# Mutating a nanobody against an Actinomycetota excisionase

The starting design is a 118-residue nanobody (VHH) with no reliably predicted position on its target, the DNA-binding excisionase Xis from Actinomycetota. The target sequence may represent a single domain of that protein.

Target sequence: MPGPRFLTLPDVADTLNVSLSQVKALVRSGELPGIKLGGRGVWRVEATELEAYIQRMYARTRESLHQGEEPR

Starting nanobody: EVQLQESGGGLVQAGGSLRLSCAASGSISNYLQRGWYRQAPGKQREVVAVIFGFGDTLYVDSVKGRFTISRDNAKNTVYLQMNSLKPEDTAVYYCNVESLLPSGRDEWGKGTLVTVSS

Co-folded model of the target and the binder:
Amino acid sequence: MPGPRFLTLPDVADTLNVSLSQVKALVRSGELPGIKLGGRGVWRVEATELEAYIQRMYARTRESLHQGEEPR
Amino acid sequence: EVQLQESGGGLVQAGGSLRLSCAASGSISNYLQRGWYRQAPGKQREVVAVIFGFGDTLYVDSVKGRFTISRDNAKNTVYLQMNSLKPEDTAVYYCNVESLLPSGRDEWGKGTLVTVSS
């Protein structure tokens, strides 16, 4: 993946096109795994984790789009 | 919380086109995903098209190549361009926004009726 291996939370917000406060909520909840630099309050997100999160959202959405094709 | 209002529905002949709009009362940047759903009489509501905050789009197979979802972030508006309409596209069309978090609340519009006559 081109670009930095670790992203700041503002970088993540720009990538997802959502508010920074929502990115903070995603990281704190564990929905988007992050790491703290120095153990205190500076979050980073590995680029591969952001990609994995995006792929999970695609998978969830595709399941909804095909809901009527599967047995209940 | 954000309120959504659809417009652009109506009666159209098969093969025709309509453009639906969904205006939000405020910023939708707290929602990862925007979508159009439809509900035909006697059927369950189904997802038609989705656009993510990051711009990528997904469509149900029956509308691929005919419908286009788009957005204007400055206006907090989502659009659905519907071309080559068929009678089976007749439904009430709803827009929604979906929360980033599983515990978050989704928001729905009240719907706009699209009737495609043969």
């Amino acid at each position: 993946m081109p670009g930095p291996r670790f992203l700041t939370l503002p970088d993540v917000a720009d990538t997802l096109n959502v508010s920074l406060s929502q990115v903070k909520a995603l990281v704190r909840s564990g929905e988007l795994p992050g790491i703290k630099l120095g153990g205190r309050g500076v979050w980073r997100v590995e680029a591969t984790e952001l990609e994995a999160y995006i792929q999970r959202m695609y998978a969830r959405t595709r399941e909804s789009l095909h809901q009527g094709e599967e047995p209940r | 919380e954000v309120q959504l209002q659809e417009s652009g529905g109506g009666l159209v002949q098969a093969g025709g086109s309509l453009r639906l709009s969904c205006a939000a009362s405020g910023s939708i940047s707290n929602y990862l995903q925007r979508g159009w759903y439809r509900q035909a009489p006697g059927k369950q509501r189904e997802v038609v098209a989705v656009i993510f905050g990051f711009g990528d789009t997904l469509y149900v197979d029956s509308v691929k190549g005919r419908f286009t979802i788009s957005r204007d972030n400055a206006k907090n508006t989502v659009y659905l361009q519907m071309n080559s309409l068929k009678p089976e596209d007749t439904a009430v069309y709803y827009c929604n926004v979906e929360s980033l978090l599983p515990s978050g609340r989704d928001e729905w519009g009240k719907g706009t009726l699209v009737t495609v006559s043969s």

Nothing here is measured in a lab: both the structures and the effects of mutations are computed. Residues are numbered sequentially along each chain, not by an antibody scheme. Every mutation is in the nanobody, and each design is built on and compared with the current lead, initially the starting design.

## Design 1: V50A + P102E

This pair ranks lower than the starting design. V50A trims a hydrophobic side chain in CDR2, while P102E replaces a rigid CDR3 proline with a flexible, acidic residue. Neither design has a dependable pose, so contacts cannot explain the drop, and neither mutation can be singled out. Both are dropped.

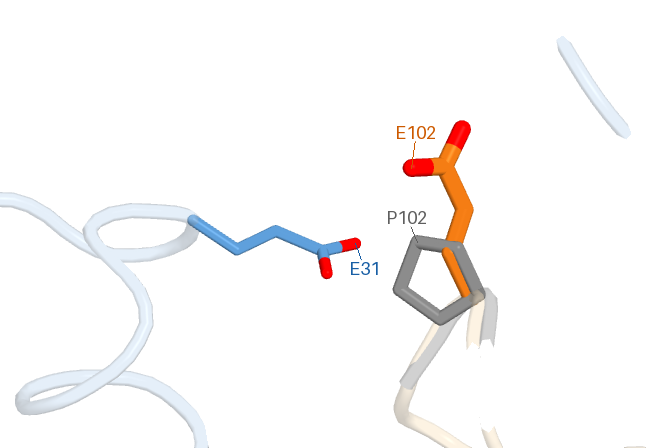
P102E is shown with target E31, with the old side chain in gray, the new one in orange and target residues in blue. Here and below, any dashes link polar atoms that lie close in one sampled model; some don't hold up in repeat predictions, and the text doesn't count them.

## Design 2: F54Q + P102A

Together, F54Q and P102A underperform in silico. The first swaps a CDR2 aromatic ring for a polar amide, and the second loosens the CDR3 backbone. The nanobody's placement is still uncertain, leaving no contacts to interpret, and the starting design remains the current lead.

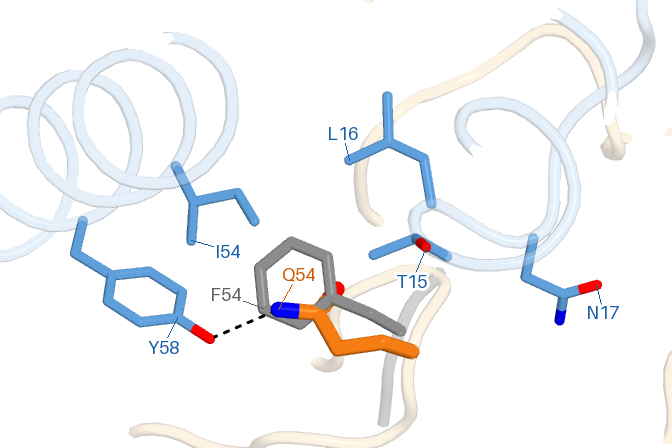
F54Q is shown with target T15, L16, N17, I54 and Y58.

## Design 3: G53S

G53S is predicted to bind more tightly, and the complex now has a well-defined pose. The new CDR2 serine hydrogen-bonds to the backbone of target L16. It also rests against target N17 and bonds to it through its own backbone.

Serine supplies a hydroxyl that glycine lacks and restricts the loop's flexibility, either of which may help anchor CDR2 where this target helix gives way to a loop. G53S becomes the current lead.

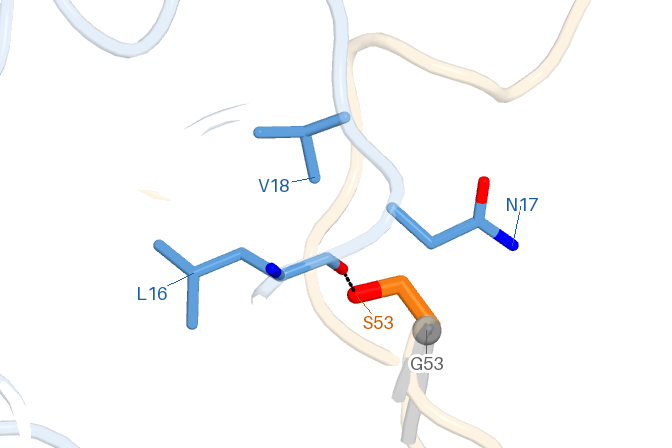
G53S is shown with target L16, N17 and V18.

## Design 4: F54Y

F54Y ranks lower than the current lead. Nanobody F54 lies against target L16 and Y58, a largely hydrophobic surface shared between helices, whereas the tyrosine variant cannot be placed with confidence. The only addition is a hydroxyl at the ring's tip, which may be crowded or lack a partner there. Phenylalanine stays.

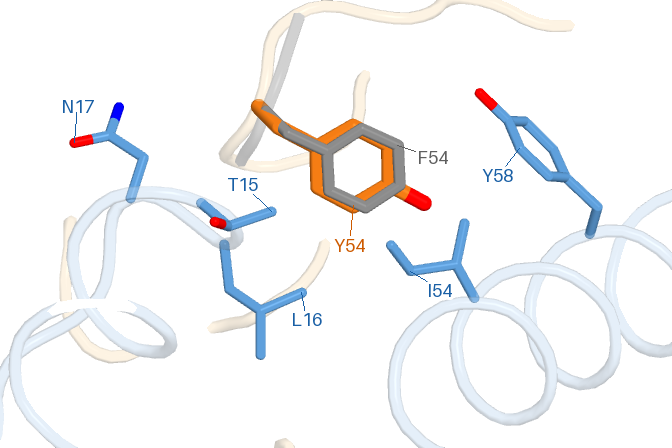
F54Y is shown with target T15, L16, N17, I54 and Y58.

## Design 5: L32R + F54N

Predicted binding is far weaker with L32R + F54N. In the current lead, L32 of CDR1 contacts target Y53 and M57, while nanobody F54 covers target L16 and Y58. With a charge and a small amide in their places, the pose becomes unreliable. Losing hydrophobic cover is a plausible cause, though the share due to each mutation is unknown. Neither is kept.

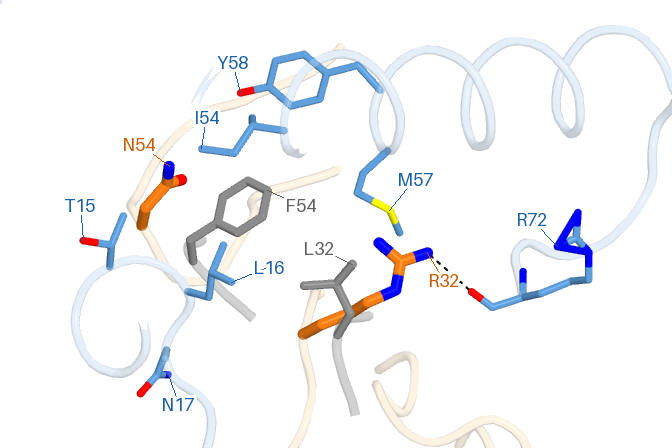
L32R + F54N is shown with target T15, L16, N17, I54, M57, Y58 and R72.

## Design 6: F54L

The F54L design underperforms in silico. Leucine is still hydrophobic, yet no clear pose remains to replace the ring's contacts with target L16 and Y58. Hydrophobicity alone seems insufficient, and a broad, flat side chain may fit this surface better than a branched one. The current lead is unchanged.

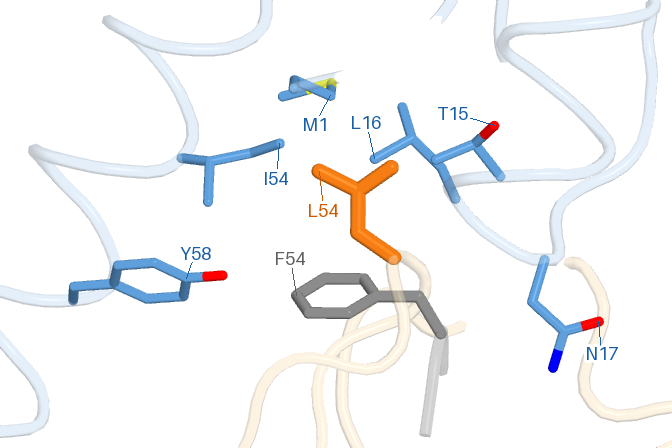
F54L is shown with target M1, T15, L16, N17, I54 and Y58.

## Design 7: S53H

S53H ranks far lower. The serine's hydrogen bonds to target L16 and N17 give way to an unresolved interface. Histidine can also form hydrogen bonds, but its ring is probably too bulky to offer one so close to the target backbone. Serine is retained.

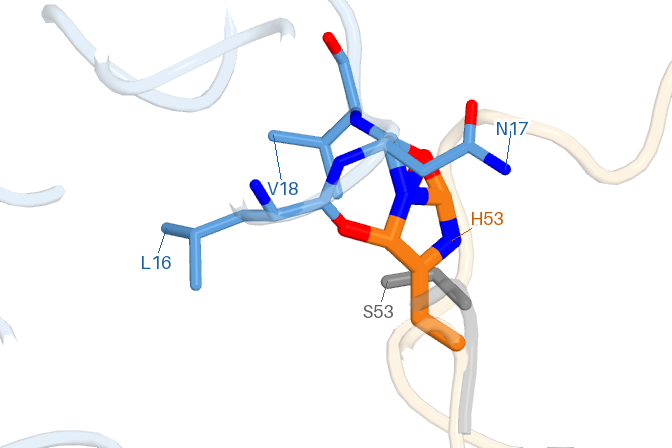
S53H is shown with target L16, N17 and V18.

## Design 8: S53L

With S53L, the nanobody is predicted to bind much more weakly. Leucine has no side-chain group to take over the hydrogen bond to the backbone of target L16, and the pose is again uncertain. Together with histidine, this suggests the position needs a small polar residue. The G53S design remains the current lead.

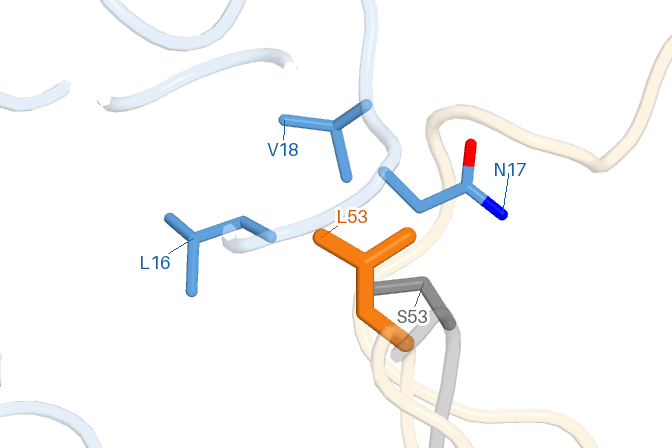
S53L, laid onto the earlier design's pose, is shown with target L16, N17 and V18.

## Design 9: L58M

L58M outperforms the current lead in silico. The CDR2 leucine sits against target T61, R62 and L65, and methionine keeps those contacts while also reaching target Y58. Its longer, unbranched chain probably follows this helix face more closely while staying nonpolar. The design carrying G53S + L58M is now the current lead.

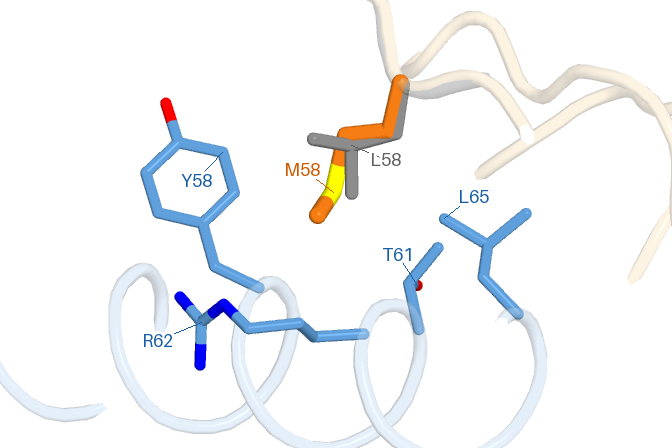
L58M is shown with target Y58, T61, R62 and L65.

## Design 10: P102T

P102T ranks about level with the current lead. Proline simply touches target E31, whereas threonine also hydrogen-bonds to it through both side chain and backbone. Nearby, nanobody L100 gains a backbone hydrogen bond to target Y53.

The extra bonds bring no predicted benefit, perhaps because they replace bonds to water or are offset by a more flexible CDR3. Proline stays.

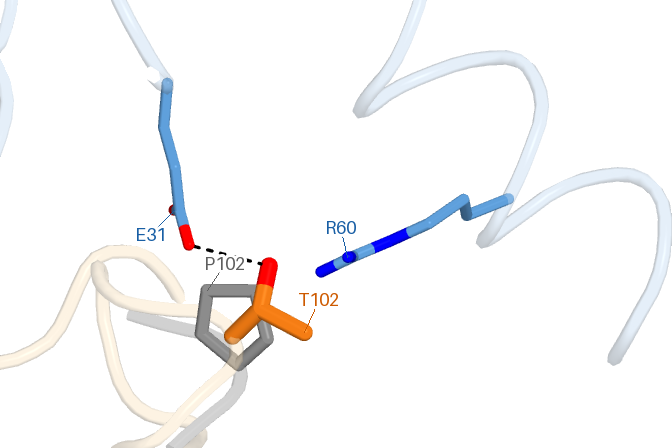
P102T is shown with target E31 and R60.

## Design 11: M58Q

M58Q underperforms by a wide margin in silico. Methionine spans target Y58, T61, R62 and L65, but the glutamine variant has no trustworthy pose. Since the two side chains are similar in length, the likely problem is a polar amide on a surface that favors nonpolar packing. Methionine is retained.

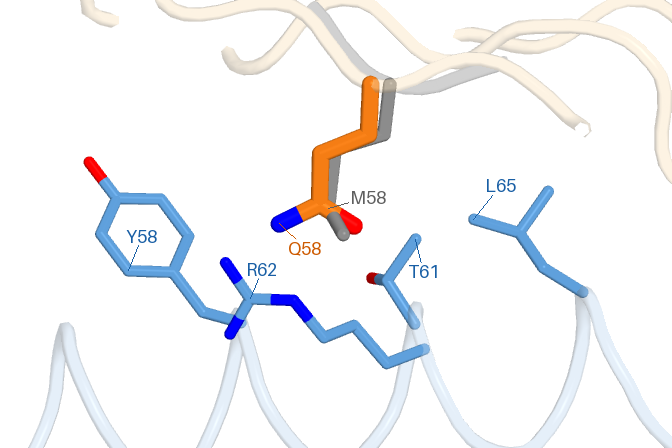
M58Q is shown with target Y58, T61, R62 and L65.

## Design 12: F54P

Much weaker binding is predicted for F54P. In the current lead, nanobody F54 contacts target I54 as well as L16 and Y58, and with proline the placement is no longer reliable. Proline removes the aromatic surface and constrains the backbone right beside nanobody S53, so it may disturb both packing and hydrogen bonding. It is dropped.

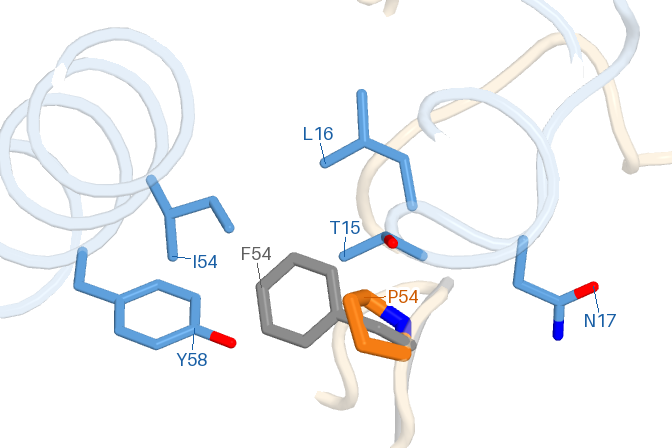
F54P is shown with target T15, L16, N17, I54 and Y58.

## Design 13: F54W

F54W ranks higher. Tryptophan preserves the packing on target L16, I54 and Y58, extends it to target M57, and adds a hydrogen bond to target Y58. Elsewhere, nanobody S29 loses its backbone-to-backbone bond with target S19, and nanobody S53 no longer packs against target N17, though it keeps its hydrogen bonds.

The wider ring appears to outweigh those losses. Its NH also occupies a different spot from tyrosine's hydroxyl, which may explain why one polar group is accommodated and the other is not. F54W joins G53S + L58M in the current lead.

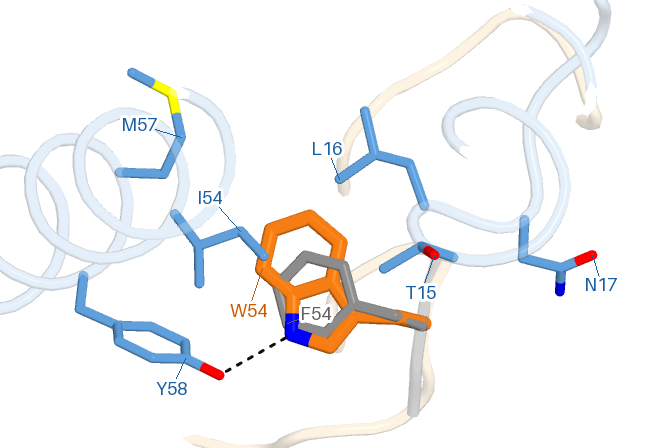
F54W is shown with target T15, L16, N17, I54, M57 and Y58.

## Design 14: P102E

On its own, P102E leaves predicted binding essentially unchanged. Glutamate maintains the contact with target E31 and adds a backbone hydrogen bond, which proline cannot donate. As with threonine, the position seems tolerant, even of a like charge.

This might point to V50A as the liability in design 1, but the backgrounds differ too much to be sure. The current lead keeps proline.

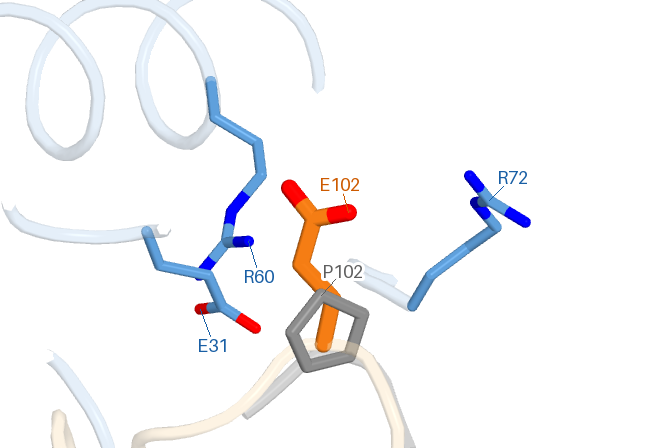
P102E is shown with target E31, R60 and R72.

## Design 15: S53Y

S53Y falls far lower in the ranking. Tyrosine retains the backbone hydrogen bond to target N17 and packs against target N17 and V18, but the serine's bond to the backbone of target L16 is gone. The added packing does not appear to compensate, consistent with a need for a short side chain that can make that bond. Serine stays.

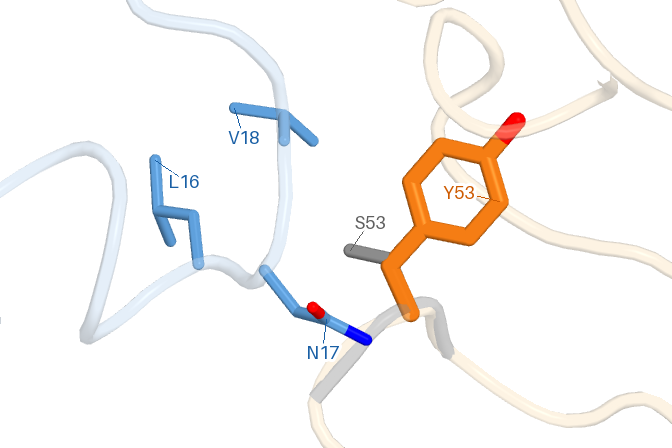
S53Y is shown with target L16, N17 and V18.

## Design 16: Q33L + L100I

Tighter binding is predicted for Q33L + L100I. In CDR1, glutamine's hydrogen bond to target T61 is lost, and leucine only grazes that residue. In CDR3, isoleucine contacts the same target residues as leucine did: V18, Q22 and L26.

The contacts do not explain the gain. A subtler fit or better-supported loops could contribute, but neither mutation is tested alone. Both are carried forward.

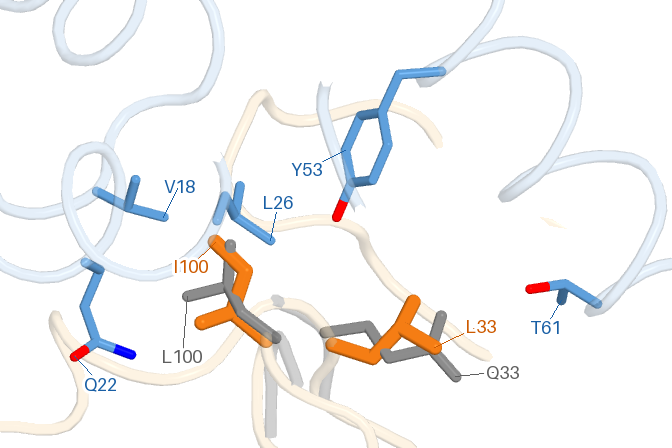
Q33L + L100I is shown with target V18, Q22, L26, Y53 and T61.

## The resulting design: Q33L + G53S + F54W + L58M + L100I

Design 16 is the best overall. It ranks far higher than the starting design and has a confidently predicted interface.

Final nanobody: EVQLQESGGGLVQAGGSLRLSCAASGSISNYLLRGWYRQAPGKQREVVAVIFSWGDTMYVDSVKGRFTISRDNAKNTVYLQMNSLKPEDTAVYYCNVESILPSGRDEWGKGTLVTVSS

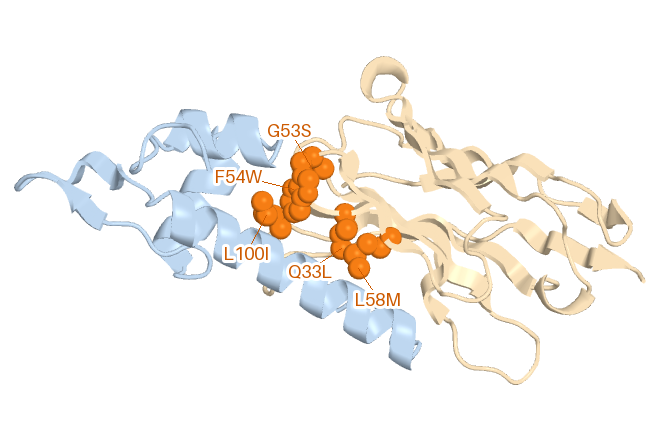
The whole final complex is shown with the target in pale blue, the nanobody in pale orange and the side chains that differ from the start as orange spheres.

## What this target wants from a binder

The predictions favor an interface centered on CDR2. Nanobody position 53 does best with serine, small enough to hydrogen-bond to the backbone of target L16. Position 54 favors tryptophan, covering target L16, I54, M57 and Y58. Position 58 favors a long, nonpolar methionine along target Y58, T61, R62 and L65.

In CDR3, nanobody I100 and L101 provide hydrophobic cover across target V18, Q22, A25 and L26. Position 102 accepts proline, threonine or glutamate with no clear preference, and L33 and I100 are supported only as a pair.

Other modelled contacts are not tested individually. Nanobody L32, V50 and F52 pack around target M57 and T61, while framework V47 meets target S64 and L65, and framework Y37 meets target P71. Nanobody N30 and D56 hydrogen-bond to target S19 and Y58 respectively, and nanobody E98 forms a salt bridge with target R60.

The predictions disfavor bulky residues or glycine at nanobody position 53, tyrosine, leucine or proline at 54, glutamine at 58, and making 32 and 54 polar together. They also give no reward for the extra hydrogen bonds at 102, so a fuller set of contacts is not by itself a reason to keep a mutation.